Variants of a Minibinder against a DUF4296 Domain Protein

The most distinctive feature of this site is a phenylalanine on the target, whose greasy ring sits beside a methionine and a leucine while small and polar residues line the helix that carries it. A binder must cover the ring and still suit its mixed neighbors. The target is a DUF4296 domain-containing protein from Flavobacterium, and the binder is a helical minibinder of 88 residues. The structures and the effects on binding described here are all computed, best read as a model's reasonable guesses and not as laboratory results.

Target sequence: MKKGILLIAVLFVSWSCKKELVSKPEGLIDSEKMMAIMYDLSLLDALKYETISLKDSIKIDPSGYVFKKYQIDSLQFAQSNSYYAANYIVYKEMHDAVIKRLEDKKQVVDSLSRGN
Starting binder sequence: MSFSSRRLDRRVLRRLYRDLKRVFGRRPKYAEVFENDERIVRAIMDDPDASDDEKLRLALLMARFQLAVIGGDPDAYEELLARLRRRR

Predicted starting complex, target first:
């Protein structure tokens, strides 16, 4: 039993070392912070669509605001995004978590809108 | 919520990456990122275990977040605004 678990762990480590499409960037944003940034960008992207469609040409840069909030720069984010996307399964899990947060927020907003 | 047509167009994906190449591929700052992104998209699209819809969704998701980088780069941001004006 223990030897089988150890063997699986060794294979998992070897797999990670050999199949890296993108090297870990020096300024890698950790996954929890990356998901928080992705959530904020996704939320503000929805607001950007509504603002643009109201014929007011607002030149607000929502990604610049988010990057300042988390004290990161555009290159750092681009490198981190590539690194996580190179791990297809991890990237999907990260985005699924972000989608769940967005769905939960939508339910709260819908409840407040229906409040009498 | 994504577009009501649930089938994402491979033509849209090719256009998005052409635009990323025009904006980022000529800037030394982002050249390595764009080269890596092309390899990543190829790896996603070649995955035998994922459905075609999931492959396309993930490739578009990566492209959308890389386009968000433009907002943090003034020169790239001006090019994006010019493209948006042409679409509208």
């Amino acid at each position: 039993m223990k030897k089988g678990i150890l063997l699986i762990a060794v294979l998992f480590v070897s797999w990670s070392c050999k199949k890296e499409l993108v090297s870990k960037p020096e300024g890698l944003i950790d996954s929890e912070k990356m998901m928080a940034i992705m959530y904020d960008l996704s939320l503000l992207d929805a607001l950007k669509y509504e603002t643009i469609s109201l014929k007011d040409s607002i030149k607000i840069d929502p990604s610049g605001y988010v990057f300042k909030k988390y004290q990161i720069d555009s290159l750092q984010f681009a490198q981190s995004n590539s690194y996580y996307a190179a791990n297809y399964i991890v990237y999907k899990e990260m985005h699924d978590a972000v989608i769940k947060r967005l769905e939960d927020k939508k339910q709260v907003v819908d409840s407040l809108s229906r409040g009498n | 919520m994504s577009f009501s047509s649930r089938r994402l167009d491979r033509r849209v994906l090719r256009r998005l990456y052409r635009d990323l190449k025009r904006v980022f591929g000529r800037r030394p700052k982002y050249a390595e990122v764009f080269e890596n992104d092309e390899r990543i998209v190829r790896a996603i699209m070649d995955d035998p275990d994922a459905s075609d819809d999931e492959k396309l969704r993930l490739a578009l998701l990566m492209a959308r977040f890389q386009l968000a980088v433009i907002g943090g780069d003034p020169d790239a941001y001006e090019e994006l605004l010019a493209r948006l004006r042409r679409r509208r």

The phenylalanine is the target's Phe77, with Met38 and Leu41 beside it. Further along the target come Ala78, Asn81, Ser82 and Ala85, then Tyr88, Tyr91, Lys92 and His95. The binder lays its second and third helices over this surface. In the starting design, the binder's Phe65 covers Phe77, Met62 packs against Ala85 and Tyr91, and Val33 rests on Ala78 and Gln79. Each variant below is built on the working design, meaning the best one so far, and is compared with it.

Following Gln66Arg and Arg85Tyr, the binder is predicted to bind the target more weakly, so the working design stays as it was. Residue 66 is on the third helix, where the glutamine hydrogen-bonds to Ser82 and to the backbone of Ala78 and also touches Asn81. Arginine keeps the Ser82 bond and the contact with Ala78 but loses the rest. Tyr85, on the fourth helix, comes only marginally near the target's Asp56. A likely reason is that a charged side chain replaces a neutral one among neutral neighbors, though the second change may share the blame.

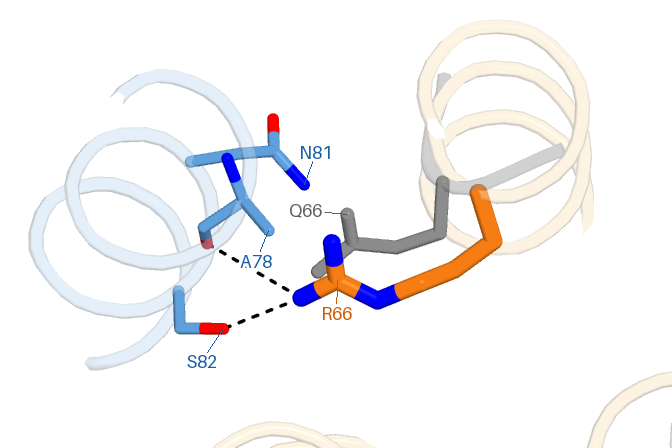
Gln66Arg on the binder, with the old side chain in gray, the new one in orange, and the target's Ala78, Asn81 and Ser82 in blue. In every panel, a dashed line is a polar contact in that particular model; some don't hold up in repeat predictions, and the text doesn't count them.

With Met62Ala and Gly71Lys together, target binding is predicted to be diminished, and neither change is kept. Met62 reaches Ala85 and Tyr91 from the third helix. Alanine still touches Tyr91 but no longer Ala85, while the backbone hydrogen bond from residue 62 to Asn81 remains. Lys71 gains a salt bridge with the target's Asp45. The lost nonpolar bulk at 62 probably costs more than the new salt bridge returns, but the two changes are not separated.

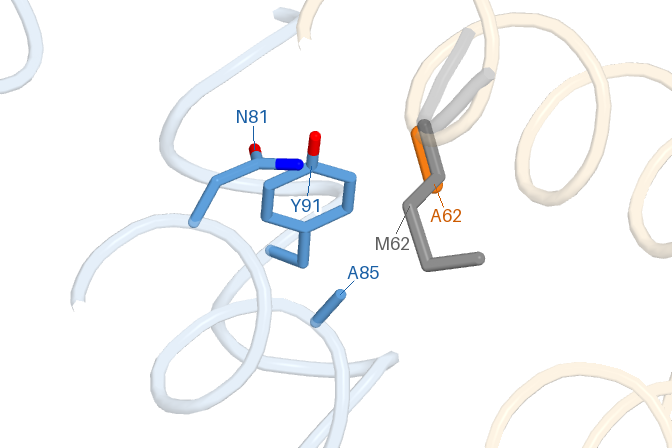
Met62Ala on the binder, beside the target's Asn81, Ala85 and Tyr91.

Carrying Arg39Lys, the binder is predicted to match the working design in binding the target, and arginine is retained. This second-helix residue lies at the edge of the site, where arginine hydrogen-bonds to the backbone of the target's Leu21. Lysine gives up that bond and packs against Leu21 instead. Both side chains are long and positively charged, which may be why the exchange is neutral.

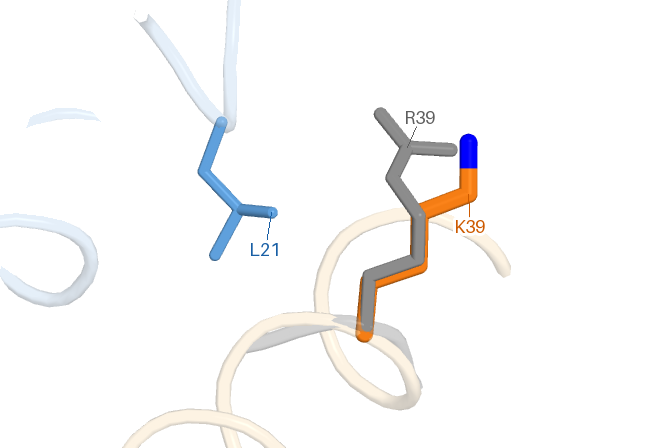
Arg39Lys on the binder, beside the target's Leu21.

The variant with Tyr30Leu and Phe65Tyr is predicted to bind the target about as tightly as the working design, which is left unchanged. Leu30, on the second helix, still packs on Leu75 but cannot make the tyrosine's hydrogen bond to Ser74. Tyr65 keeps the contacts with Met38, Leu41 and Phe77 and adds one with Asn81. Tyrosine preserves the aromatic ring at 65, which plausibly helps it stand in for phenylalanine. A small gain and a small loss could still be hidden in the pair.

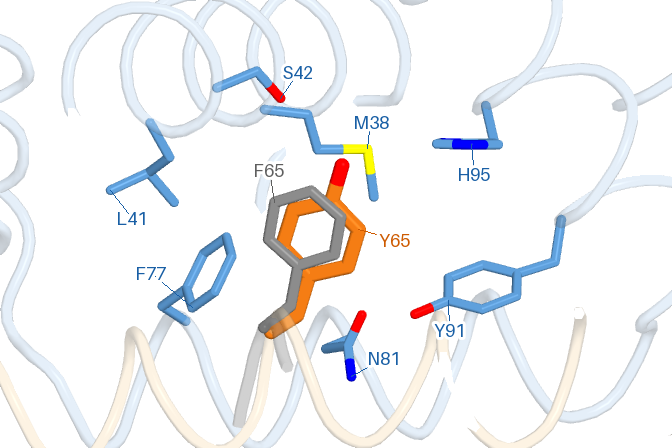
Phe65Tyr on the binder, beside the target's Met38, Leu41, Ser42, Phe77, Asn81, Tyr91 and His95.

Next come Asn36Gln and Leu58Ile. This binder is predicted to bind more strongly than the working design, and both changes are carried forward. Gln36, on the second helix, packs on the target's Val22 just as asparagine did. Ile58, on the third, keeps leucine's contacts with Tyr88 and Lys92. Elsewhere, the backbone of Gly72 gains a hydrogen bond to Ser74, while Arg39 loses its bond to the backbone of Leu21. The contacts do not clearly explain the gain, and it cannot be assigned to either change.

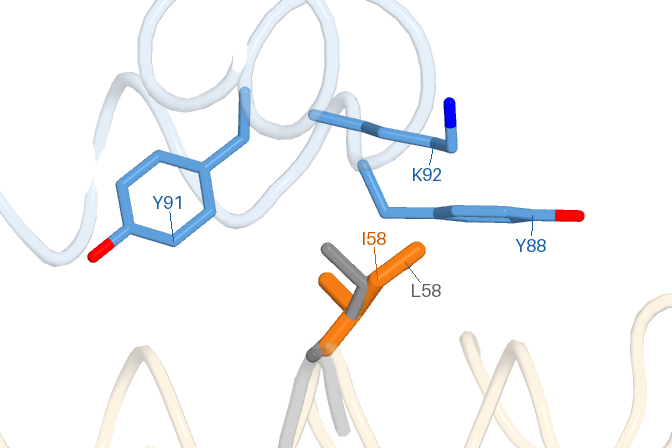
Leu58Ile on the binder, beside the target's Tyr88, Tyr91 and Lys92.

Following Phe65Gln and Gln66Trp, the binder is predicted to bind the target as strongly as before, and neither change is adopted. Gln65 still touches Phe77 and now Asn81, but it leaves Met38, Leu41 and His95. Trp66 packs on Ala78 and gives up both of glutamine's hydrogen bonds. The large aromatic ring at 66 may make up for the one removed at 65, though the pair cannot show this.

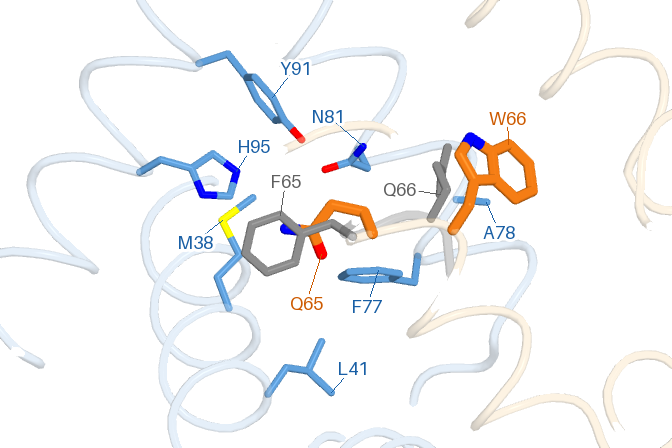
Phe65Gln and Gln66Trp on the binder, beside the target's Met38, Leu41, Phe77, Ala78, Asn81, Tyr91 and His95.

With Leu61Phe, target binding is predicted to be preserved, and leucine stays in the working design. Residue 61 packs on Tyr91 and His95 from the third helix. Phenylalanine keeps both contacts and extends to Met38 and Val98. Nearby, Glu54 gains a hydrogen bond to Tyr88 as Asp47 loses its contact there. The wider reach brings no predicted benefit, and the contacts do not say why.

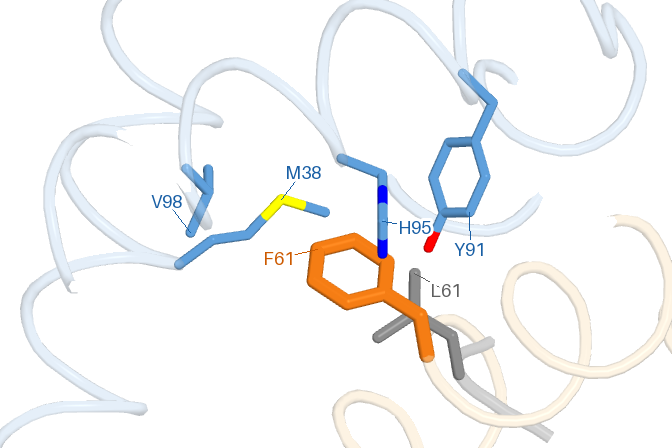
Leu61Phe on the binder, beside the target's Met38, Tyr91, His95 and Val98.

Carrying Asp47Ala, the binder is predicted to equal the working design in binding the target, and the aspartate is kept. It sits in a loop, against Tyr88. Alanine makes no steady contact with the target, while Ile58 picks up Tyr91 and Gln66 gains a hydrogen bond to Asn81. The aspartate's contact is probably a minor one.

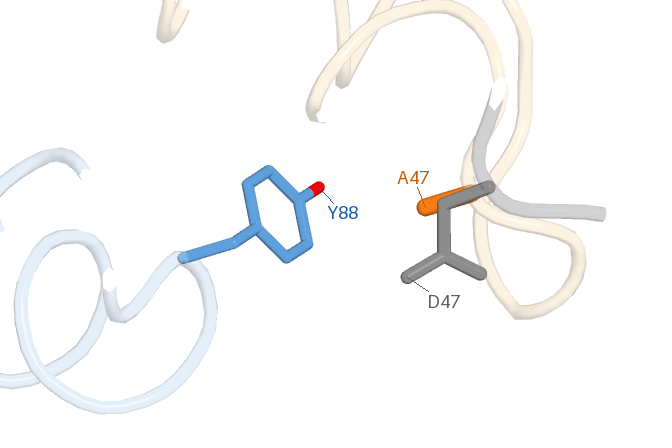
Asp47Ala on the binder, beside the target's Tyr88.

The Arg64Leu variant is predicted to bind the target about as tightly as the working design, which again remains as it was. Arg64, on the third helix, forms a salt bridge with the target's Asp45. Leucine cannot, and it packs on Tyr49 instead as the whole binder shifts somewhat on the target. A nonpolar contact seems to replace a charged one at little cost, though the shift makes the comparison less exact.

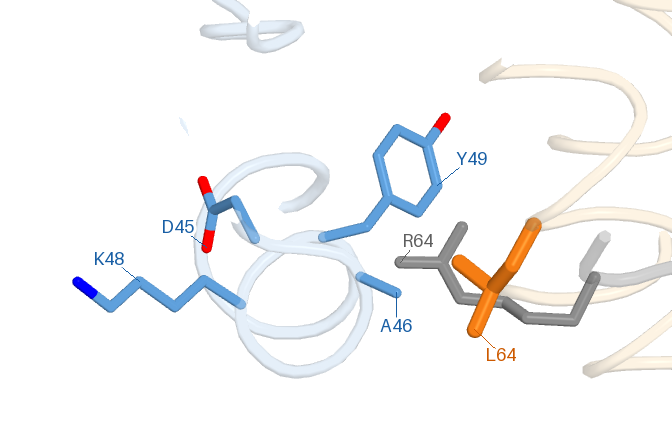
Arg64Leu on the binder, beside the target's Asp45, Ala46, Lys48 and Tyr49.

Then come Ala68Leu and Val69Ile. This binder is predicted to bind more weakly than the working design, and both changes are dropped. Ala68, on the third helix, packs on Leu41, and its backbone hydrogen-bonds to Ser63. Leu68 keeps the backbone bond but loses Leu41. Ile69 still touches Ala78 and adds Ser74 and Phe77. Extra bulk at 68 may fit poorly, although the change at 69 could also contribute.

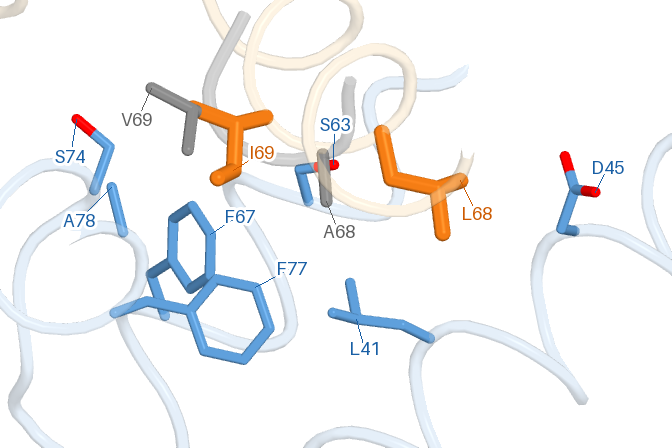
Ala68Leu and Val69Ile on the binder, beside the target's Leu41, Asp45, Ser63, Phe67, Ser74, Phe77 and Ala78.

Following Gln36Lys and Ala68Leu, the binder is predicted to bind the target far more weakly, and the working design keeps both original residues. Lys36 leaves Val22 and comes only loosely near Ser23. Leu68 this time holds on to Leu41 as well as the backbone bond to Ser63. Leucine at 68 again appears in a weaker pair, and the charge brought in at 36 finds no partner on the target. Either could contribute to the large loss.

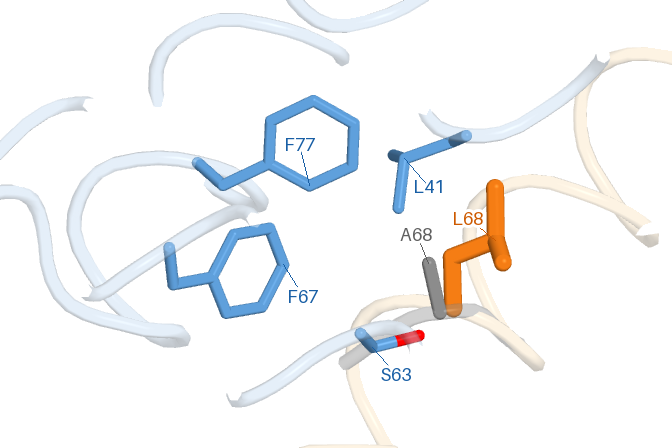
Ala68Leu on the binder, beside the target's Leu41, Ser63, Phe67 and Phe77.

With Leu61Ala and Ala68Val together, target binding is predicted to be diminished, and neither change is kept. Ala61 retains His95 but loses Tyr91. Val68 keeps Leu41 and adds Phe67 and Phe77, so it touches more of the target in a weaker design. Added size at 68 is again a possible cause, as is the trimming at 61.

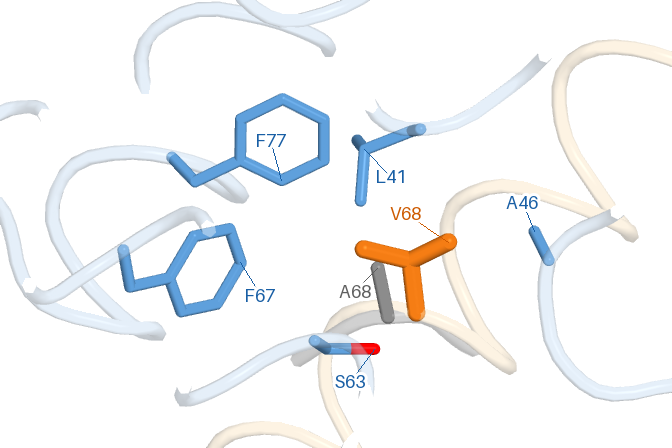
Ala68Val on the binder, beside the target's Leu41, Ala46, Ser63, Phe67 and Phe77.

Carrying Val33Asp, the binder is predicted to fall short of the working design in binding the target, and valine stays. On the second helix, Val33 packs on Ala78 and Gln79. Aspartate keeps Ala78 and gains a hydrogen bond to Ser82, but loses Gln79. The likely reason is that a negative charge suits this spot less well than a nonpolar side chain, and one new bond does not make up for it.

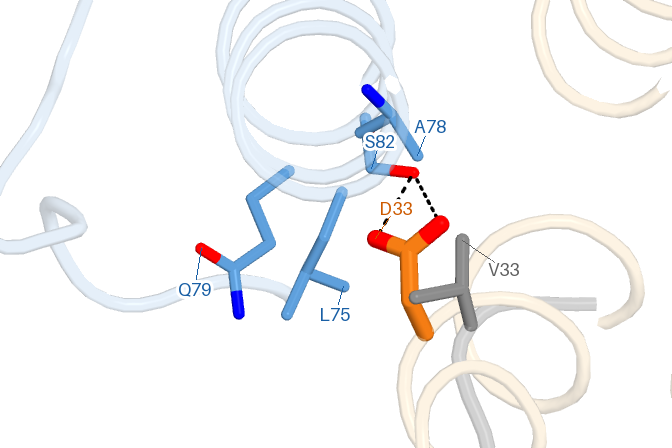
Val33Asp on the binder, beside the target's Leu75, Ala78, Gln79 and Ser82.

The Glu79Arg variant is predicted to bind the target more tightly than the working design, and the change is carried forward. Residue 79 is on the fourth helix, and neither glutamate nor arginine makes a steady contact with the target. Elsewhere, Tyr30 regains its hydrogen bond to Ser74, while the Arg64 salt bridge with Asp45 is lost. As the only change, Glu79Arg earns the predicted gain, but the contacts do not explain it.

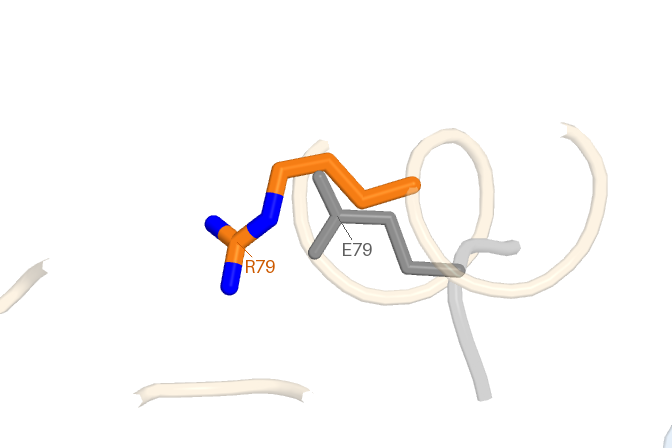
Glu79Arg on the binder, with the old binder laid onto the new position and no target residue close enough to be drawn.

Next is Leu61Ala on its own. This binder is predicted to bind as strongly as the working design, and leucine is retained. As before, alanine keeps His95 and loses Tyr91. Arg57 meanwhile gains a salt bridge with the target's Asp96, which may offset the smaller side chain. Since Ala61 alone is tolerated here, suspicion in the earlier pair shifts toward Val68.

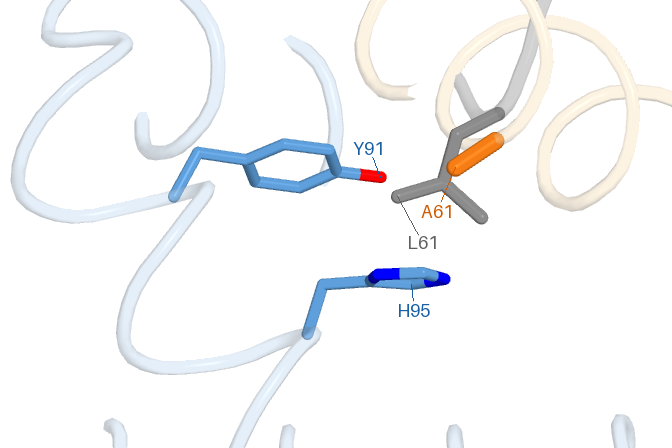
Leu61Ala on the binder, beside the target's Tyr91 and His95.

Following Ala43Arg and Phe65Asn, the binder is predicted to bind the target more weakly, and neither change is adopted. Arg43, on the second helix, adds a contact with Leu21. Asn65 hydrogen-bonds to Asn81 and Tyr91 and still touches Phe77, but it abandons Met38, Leu41 and His95. A small polar side chain probably covers this greasy patch poorly, though the pair alone cannot prove it.

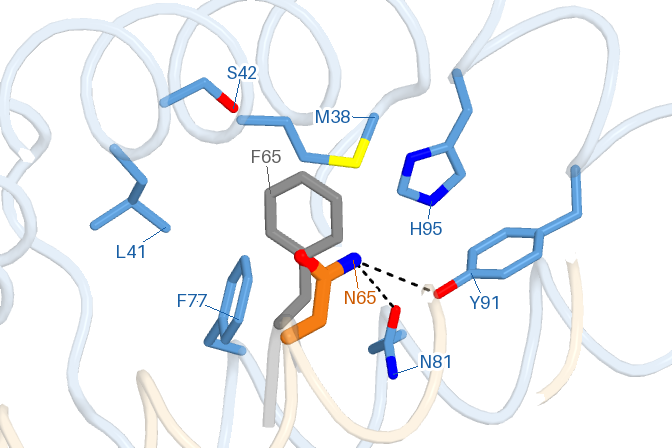
Phe65Asn on the binder, in the variant that also carries Ala43Arg, beside the target's Met38, Leu41, Ser42, Phe77, Asn81, Tyr91 and His95.

With Phe65Asn alone, target binding is predicted to be diminished, and phenylalanine stays. The contacts at 65 change exactly as in the pair, and Arg64 even regains its salt bridge with Asp45. Asparagine is therefore enough to weaken the predicted binding without Arg43, which fits the loss of nonpolar, aromatic cover.

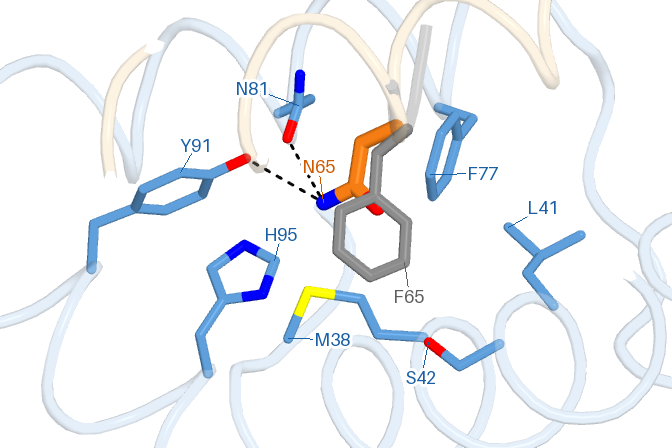
Phe65Asn on the binder as a single change, beside the target's Met38, Leu41, Ser42, Phe77, Asn81, Tyr91 and His95.

Carrying Val12Ala and Met45Leu, the binder is predicted to do less well than the working design in binding the target, and both changes are set aside. Val12 is on the first helix and Met45 on the second, and neither they nor their replacements make steady contact with the target. The contacts offer no explanation; an effect on the binder's own packing is possible.

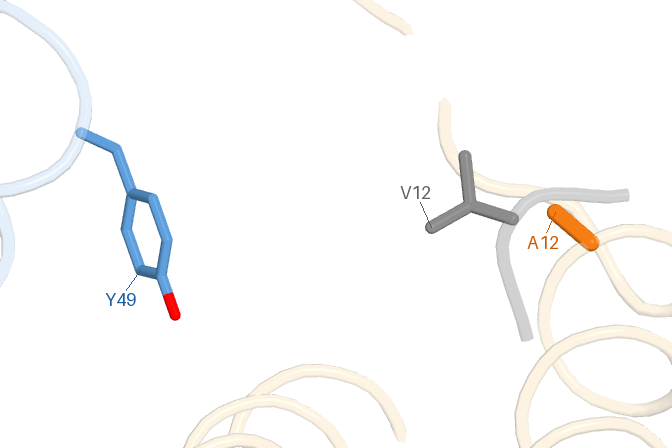
Val12Ala on the binder, beside the target's Tyr49.

The best design overall is therefore the starting binder with Asn36Gln, Leu58Ile and Glu79Arg, and it is predicted to bind more strongly than the start.

Final binder sequence: MSFSSRRLDRRVLRRLYRDLKRVFGRRPKYAEVFEQDERIVRAIMDDPDASDDEKLRIALLMARFQLAVIGGDPDAYERLLARLRRRR

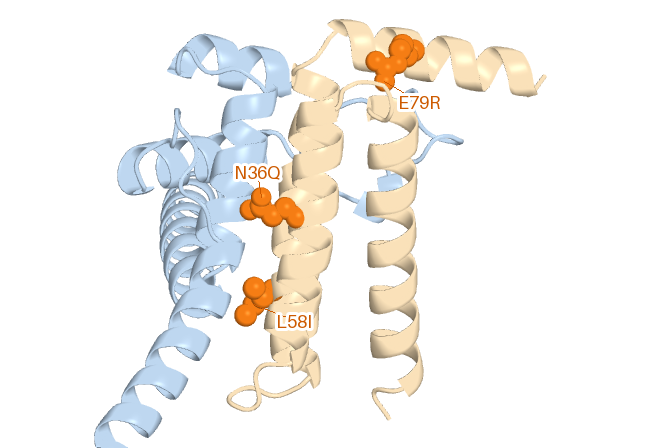
The whole final complex, with the target in pale blue, the binder in pale orange, and the side chains that differ from the start as orange spheres.

What the predictions favor is a nonpolar face on the binder's third helix, supported by the second. Position 65 carries the contact with Phe77, Met38 and Leu41 and is best kept aromatic: asparagine weakens the design by itself, tyrosine holds level alongside Tyr30Leu, and glutamine does so only alongside Trp66. Position 33 wants a nonpolar side chain against Ala78, not an acidic one. Methionine looks worth keeping at 62, though alanine was tried only with a second change.

Position 68 seems to want a small residue, since leucine and valine appear only in weaker designs, always with another change. At 66, a neutral side chain looks safer than arginine, again from paired changes. Gln36 and Ile58 are favored as a pair, while lysine at 36 is suspect.

Other positions are more forgiving. Leucine, phenylalanine and alanine all serve at 61, and neither Asp47 nor the Arg64 salt bridge with Asp45 appears essential. Arginine at 79 is favored for reasons the contacts do not reveal, and the joint loss from Val12Ala and Met45Leu is a caution against altering residues merely because they do not touch the target. Above all, a new hydrogen bond or salt bridge is a poor trade here if it costs the nonpolar cover over Phe77 and its neighbors.